Designing a nanobody against a Bacillaceae NUDIX hydrolase

This site on a Bacillaceae NUDIX hydrolase posed a mixed chemical problem. Hydrophobic side chains on its strands and final helix lay close to acidic groups and exposed backbone, and any polar group that a binder buries needs a partner to replace the water it loses. The structures here were computed, and every outcome rests on a model's rating of the interface rather than on a measurement.

Target sequence: MYLYGPLAGSFTVMEKESKFLLCYNTYRKQWELPAGKREENETPRECAVRELYEETGQRPAELDFLGLMKLEKSDGEIKYNPVYYGQLAKLLPFSENEETDQIMLWDLSADIGTMDKIDRKLLQVVAGNL

Starting nanobody: QVQLQESGGGLVQAGGSLRLSCTASGRSFVGMSMGWFRQAPGKDREFVAAIRWSGGSTDNAGSVKGRFTISRDNAKNTVYLQMNSLKPEDTAVYYCAARVFTPGGGLQPTVYWGQGTQVTVSS

In silico complex, binder last:
């Protein structure tokens, strides 16, 4: 139960062997963390699981809730995005779809081209070292 | 919520070796990385080495590259710093640190510190 204002869609940060799962959005033409809006009667956790699967084909056994990412939109509206973390034992097969045509495990250092700036900042927080 | 217990410090002659250990205890180690910092008298605390708990990716300060190796034993919740070819300038208090997220605690990780262990390298 969260005490903050309206909740927006859920994000997942999935880690496998110190690399992090990204999906390439064909519409926005950029790398993104798996994320999406809640459907009617869906909990934030259910949203995270569904969007992760829809966008990347991945089904982790466990997701840990990390917290809420506060995001101020261009019109000044403030929303809070639940963020989940999990580990992948195996990378399951991926089939491209309307929204996502590639996935990757990124080591935070390789040049991958364009990545959503908000998603990059979130990943830097979660995947940071000492 | 995370406690760190260090061991392995001491006095050693230049060219010698020591192995530091740090054991973490607590309820949750989400997104954890662990490592070592050191502080010599009159100097700022400086990064030495870190290891990411998931996958074991490591990072080392340039000044210790090739001489110090960080490793982990997940079954024992322990990180090790193997220090070889020690030099007098490695003399410092070595601090274990852990960067951890608490479930439901927000997107601000907490850094926990050990009490430090003295390493003295004599010429």

Numbering is sequential along each chain and follows no antibody scheme. All edits were made in the nanobody, and each design was compared with the best so far, called the working design.

1. With arginine in place of Ser33 in CDR1, the bottom line was poorer predicted binding. Serine had hydrogen-bonded to target Asn129 and the backbone of Leu130. Arginine still bonded to Asn129 and reached the target's Gly128 backbone, but binder Arg52 lost its own bond there, and binder Ala50 left Leu130. The longer side chain may have crowded its neighbours.

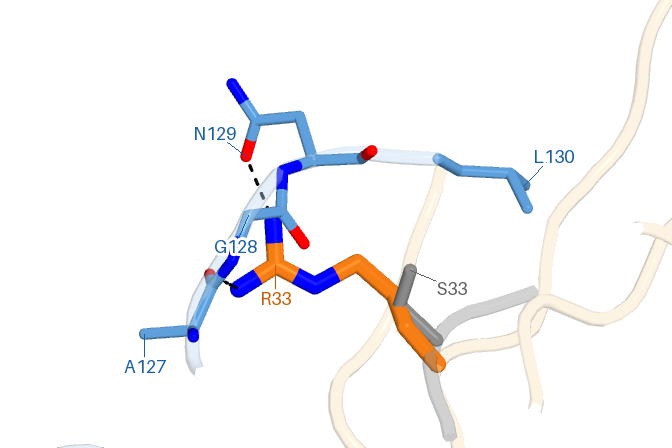
Arginine in place of Ser33 near target Gly128, Asn129 and Leu130, with the old side chain gray, the new one orange and target residues blue. In every panel, a dashed line is a polar contact in that particular model; some don't hold up in repeat predictions, and the text doesn't count them.

2. Given alanine in place of Pro103, valine in place of Gly105 and proline in place of Gly106, all in CDR3, the nanobody was expected to engage the target better. Where Gly105 had only grazed the surface, valine nestled against target Tyr4, Leu68 and Tyr80. Position 106 gave up its backbone hydrogen bond to target Leu66, but Ala103 made one instead, and binder Gly104 and Leu107 paired with the backbone of target Leu68. Hydrophobic burial and strand pairing plausibly both helped, though no edit was tested alone. All three were carried forward.

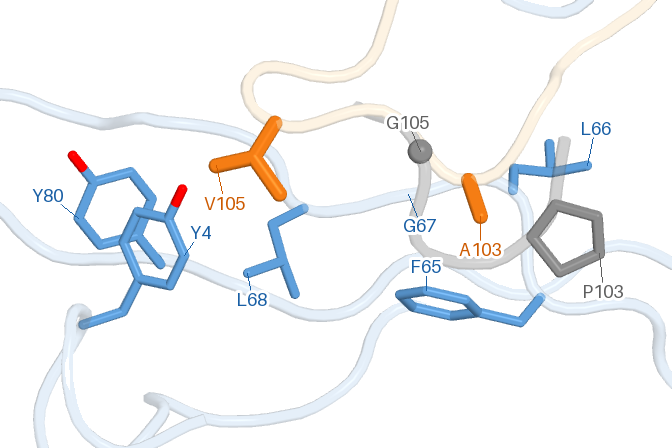
Valine in place of Gly105 and alanine in place of Pro103 near target Tyr4, Phe65, Leu66, Leu68 and Tyr80, with the old binder laid onto the new pose.

3. Next came threonine in place of Val30 in CDR1. The predicted verdict was an equivalent binder. Valine had rested against target Tyr85 and Gln87, while the similarly shaped threonine kept Tyr85 and hydrogen-bonded to target Asp64. That bond perhaps only repaid the cost of taking a hydroxyl out of water, and valine stayed.

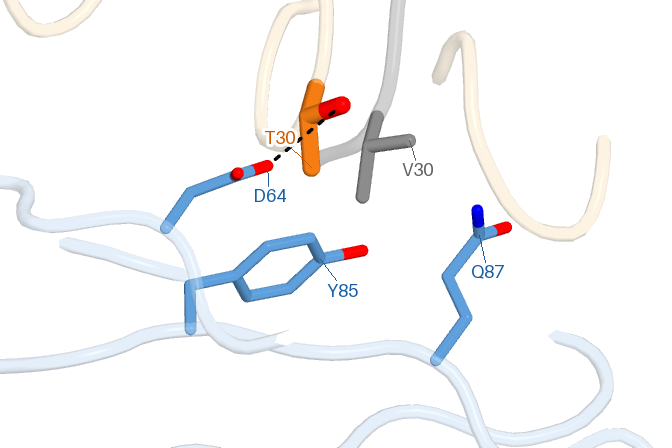
Threonine in place of Val30, with target Asp64, Tyr85 and Gln87.

4. Leucine in place of Arg52 in CDR2 came down to much poorer predicted binding. Arginine had formed a salt bridge with target Glu15 and hydrogen bonds to the backbone of Ala127 and Gly128. Leucine merely leaned on target Asn129, and its lack of charge and side-chain donors probably explained the drop.

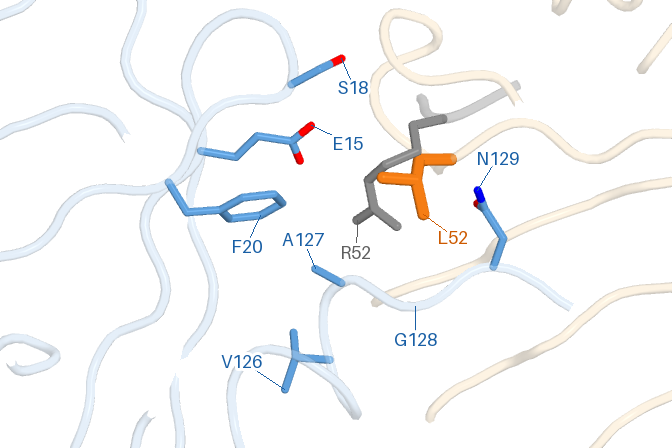
Leucine in place of Arg52, with target Glu15, Ala127, Gly128 and Asn129.

5. With isoleucine in place of Arg99 in CDR3, engagement was predicted to be severely impaired. Arginine had hydrogen-bonded to the backbone of target Val125 and Gly128, where the helix ends and free carbonyls suit a positive donor. The variant could not be placed reliably on the target, so its contacts were unknown.

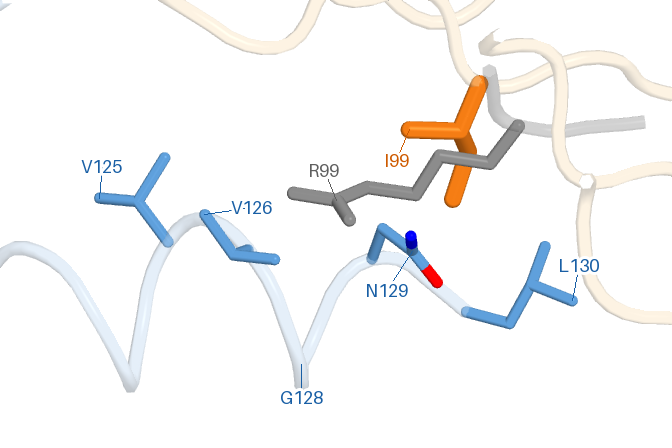
Isoleucine in place of Arg99, with target Val125, Gly128 and Leu130.

6. For alanine in place of Ser54 in CDR2, the computed verdict was no real change. The hydrogen bond to target Glu15 disappeared, but alanine still sat against Glu15 and Gln87, suggesting that the hydroxyl contributed little. The working design kept serine.

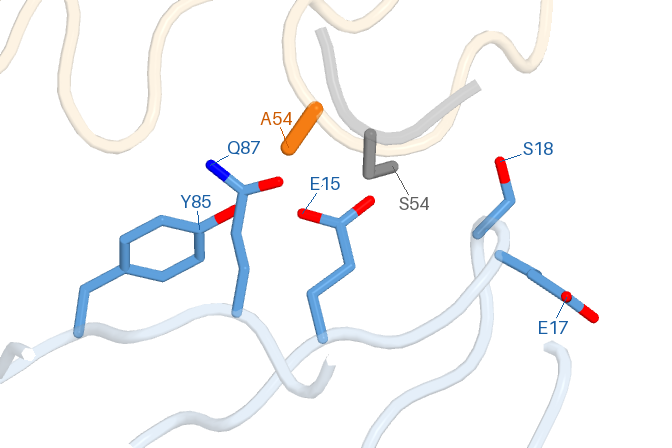
Alanine in place of Ser54, with target Glu15 and Gln87.

7. The upshot of arginine in place of Ser57 in CDR2 was essentially unaffected binding in the model. The backbone hydrogen bond to target Ser18 survived, arginine reached the backbone of target Ala127, and binder Asp59 bonded to target Asn129. Immobilizing a flexible side chain may have offset these gains, and the edit was not kept.

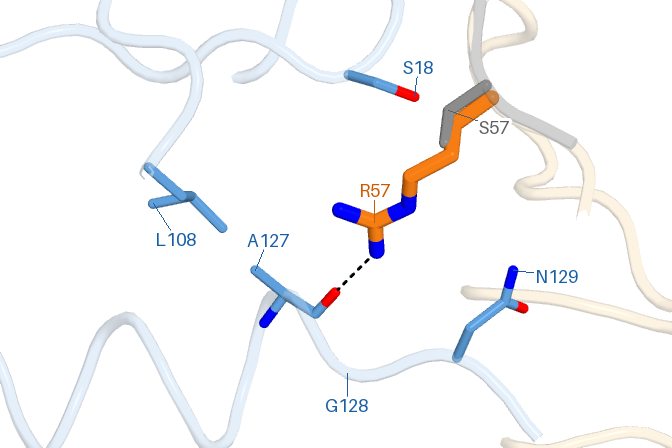
Arginine in place of Ser57, with target Ser18, Ala127 and Asn129.

8. When the nanobody took on proline in place of Ser57, its predicted engagement was enhanced. Proline lost the backbone bond to target Ser18 and only brushed Glu17 and Ser18, so the contacts did not explain the gain. A stiffer CDR2 was one possibility. The edit joined the working design.

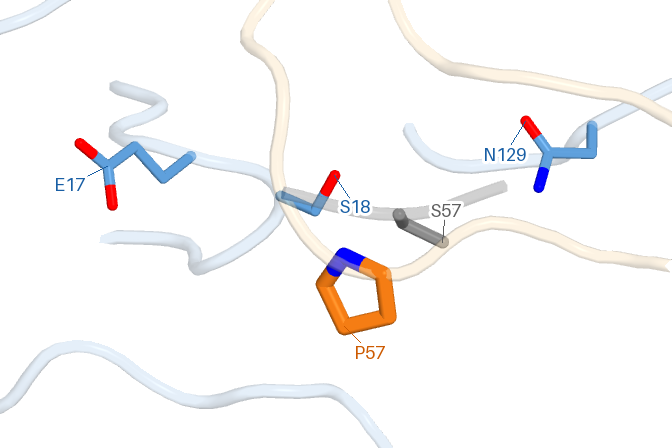
Proline in place of Ser57, with target Glu17 and Ser18.

9. This design had lysine in place of Ser33. The modelled verdict was an impaired binder. Serine by now made only glancing contact with target Leu130, whereas lysine lay against it and hydrogen-bonded to target Asn129. As with arginine, a long, positive side chain seemed unwelcome, perhaps because binder Arg52 and Arg99 already served the same end of the target chain.

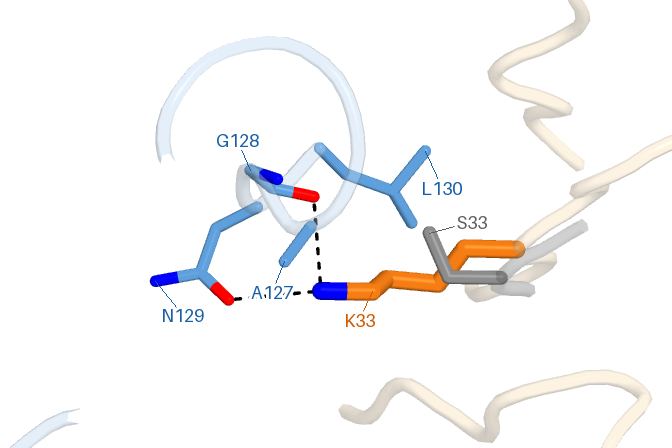
Lysine in place of Ser33, with target Asn129 and Leu130.

10. The bottom line on glutamine in place of Phe101 in CDR3 was far poorer predicted binding. The ring had covered target Leu66, Val125 and Val126, a hydrophobic patch spanning strand and helix. No dependable binding mode emerged for the variant, presumably because a polar amide covers such a surface poorly.

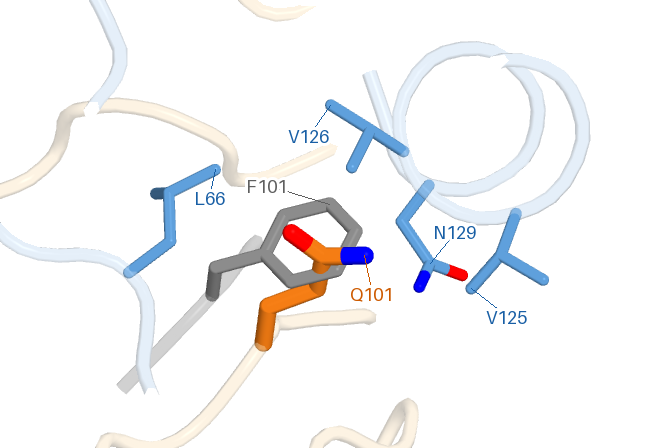
Glutamine in place of Phe101, with target Leu66, Val125 and Val126.

11. With tyrosine in place of Leu107 in CDR3, engagement was expected to suffer badly. Leucine had fitted among target Leu66, Gly67, Val83 and Leu122 while its backbone paired with Leu68. The variant's position was uncertain, but a larger ring with a polar tip probably did not suit that nonpolar recess.

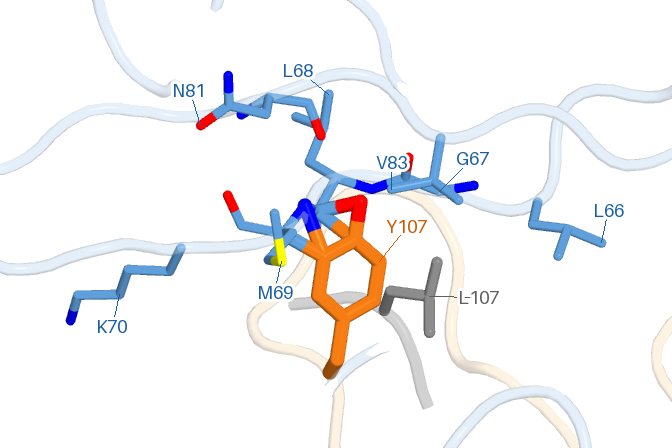
Tyrosine in place of Leu107, with target Leu66, Gly67, Leu68 and Val83.

12. Proline in place of Arg99 was judged a much weaker binder in the prediction. Proline cannot supply arginine's hydrogen bonds to the backbone of target Val125 and Gly128, and it may also have bent the loop. Like isoleucine, it left the model unsure of the complex, which pointed to the missing arginine as the shared cause.

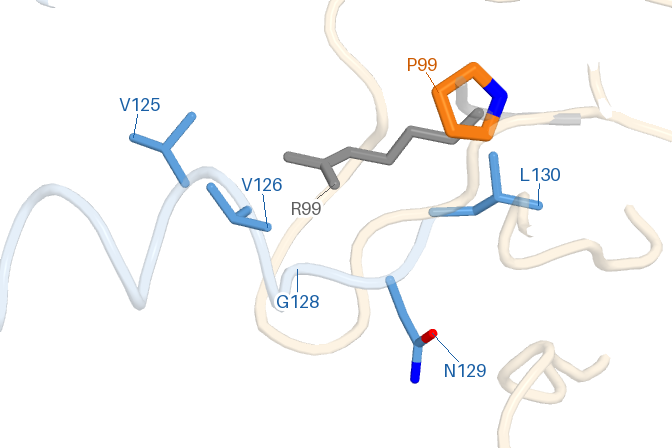
Proline in place of Arg99 near target Val125, Gly128 and Leu130, with the variant laid onto the earlier design's pose.

13. Phenylalanine in place of Ala97, at the base of CDR3, left predicted binding about the same. Both side chains touched target Leu130. Elsewhere, gains such as binder Met32 meeting target Tyr85 came with binder Leu107 leaving target Leu122. There appeared to be room for a ring but no net reward, so alanine stayed.

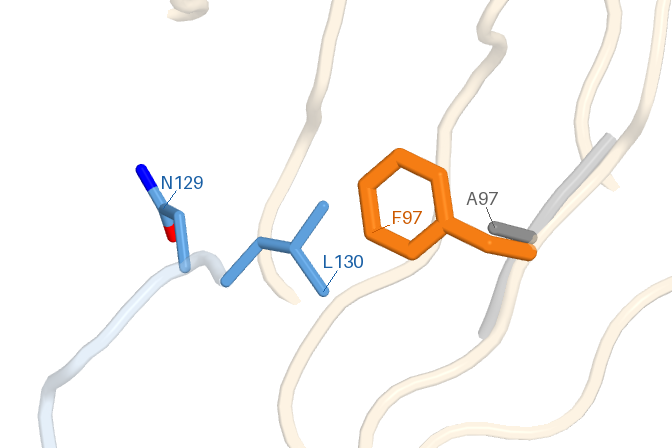
Phenylalanine in place of Ala97, with target Asn129 and Leu130.

14. When alanine in place of Ser54 was tried on the working design that now held Pro57, predicted engagement was preserved. Serine's hydrogen bonds to target Glu15 and Ser18 gave way to backbone pairing of Ala54 with target Glu17 and of binder Gly55 with Ser18. The trade looked even, and serine was retained.

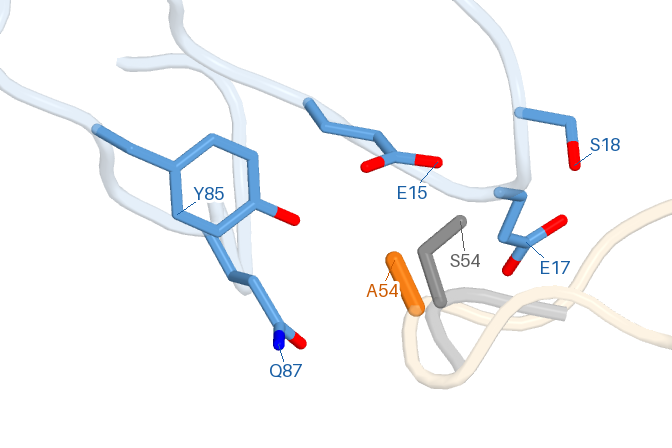
Alanine in place of Ser54, with target Glu15, Glu17, Ser18 and Gln87.

15. This design combined proline in place of Ile51, isoleucine in place of Arg52 and glutamine in place of Gly55, all in CDR2. The computed verdict was a greatly impaired binder, with no trustworthy placement. Ile51 had made no consistent contact, Arg52 had paired with target Glu15, and the Gly55 backbone had bonded to target Ser18. Losing the salt bridge fitted the earlier leucine result, but either of the other edits could also have distorted the loop.

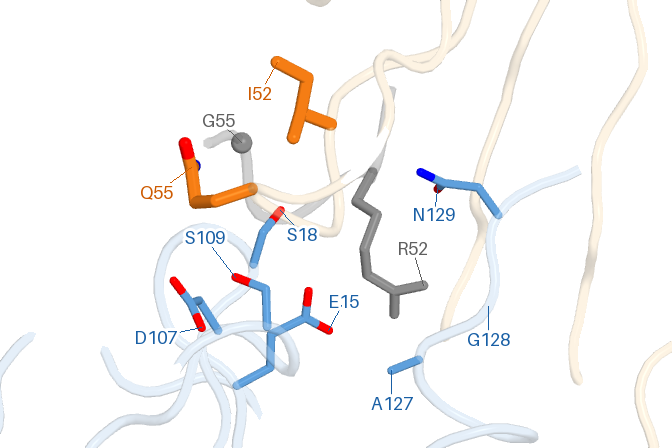
Isoleucine in place of Arg52 and glutamine in place of Gly55 near target Glu15 and Ser18, with the variant laid onto the earlier design's pose.

16. For tryptophan in place of Leu107, the upshot was far poorer predicted binding. Tryptophan lay against target Met69, Lys70, Leu122 and Val125, abandoning leucine's contacts with Leu66, Gly67 and Val83 and the backbone bond to Leu68. Binder Val30 and Ser54 lost contacts too. Together with the tyrosine result, this suggested a recess too small for large aromatics.

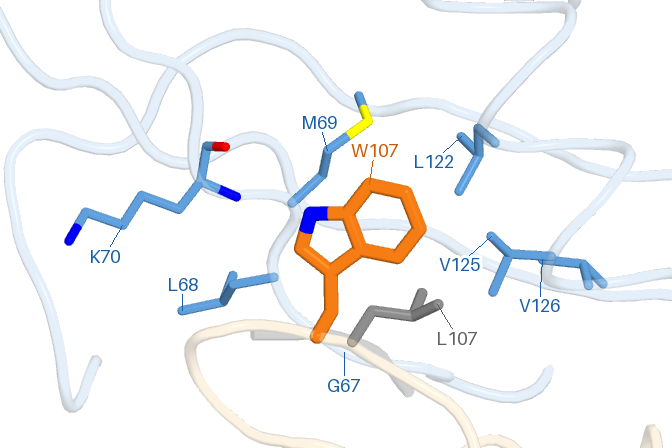
Tryptophan in place of Leu107, with target Met69, Lys70, Leu122 and Val125.

17. With glycine in place of Val30, engagement was expected to hold steady. Valine's contacts with target Asp64, Leu66 and Tyr85 were replaced by a backbone hydrogen bond to Asp64, and binder Gly104 gained one with Leu66. As with threonine, the exact side chain seemed to matter little, and valine remained.

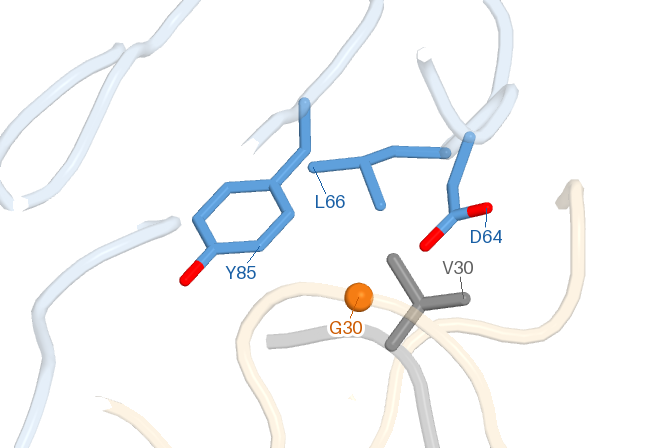
Glycine in place of Val30, with target Asp64, Leu66 and Tyr85.

18. Then came serine in place of Met34 in CDR1. The predicted verdict was an improved binder. Neither residue did more than skim target Leu130, so direct contact offered no explanation. Binder Met32, Ser54 and Gly55 gained contacts with target Tyr85, Gln87 and Ser18 respectively, while binder Leu107 left target Leu122. The smaller residue may have let the loops settle differently, and the edit was kept.

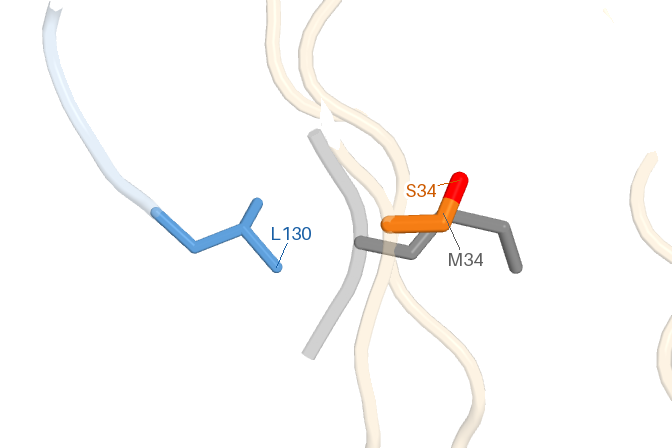
Serine in place of Met34, with target Leu130.

The best design overall carried Ser34, Pro57, Ala103, Val105 and Pro106. Its interface was modelled with confidence, and it was predicted to bind far better than the starting nanobody.

Final nanobody: QVQLQESGGGLVQAGGSLRLSCTASGRSFVGMSSGWFRQAPGKDREFVAAIRWSGGPTDNAGSVKGRFTISRDNAKNTVYLQMNSLKPEDTAVYYCAARVFTAGVPLQPTVYWGQGTQVTVSS

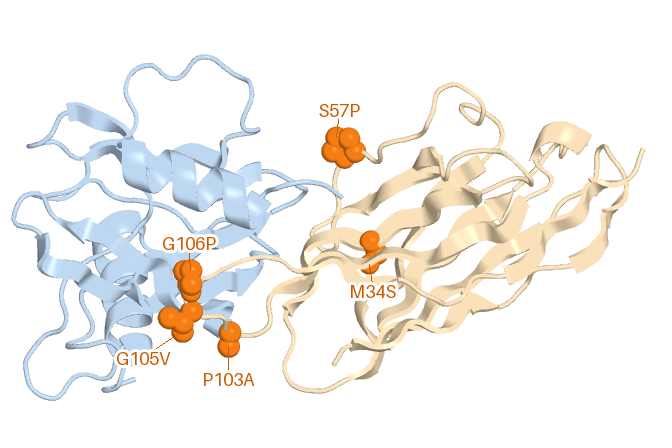
The whole final complex, with the target pale blue, the binder pale orange and side chains that differ from the start as orange spheres.

For this target, the predictions favored an interface carried by binder Arg52, Arg99, Phe101 and Leu107. Both arginines donated hydrogen bonds to the backbone around the end of the target's final helix, and Arg52 also paired with target Glu15. Phe101 covered the hydrophobic patch between strand and helix, and Leu107 fitted the neighbouring recess. The predictions also favored, as a package, a CDR3 that paired with the backbone of target Leu66 and Leu68 and set binder Val105 against target Tyr4, Leu68 and Tyr80.

Elsewhere in the binder, serine at 34 and proline at 57 were preferred, apparently for indirect reasons, while positions 30, 54 and 97 tolerated the replacements tried. The edits to avoid, by these predictions, were nonpolar residues at 52 or 99, a polar amide at 101, large aromatics at 107 and long, positive side chains at 33.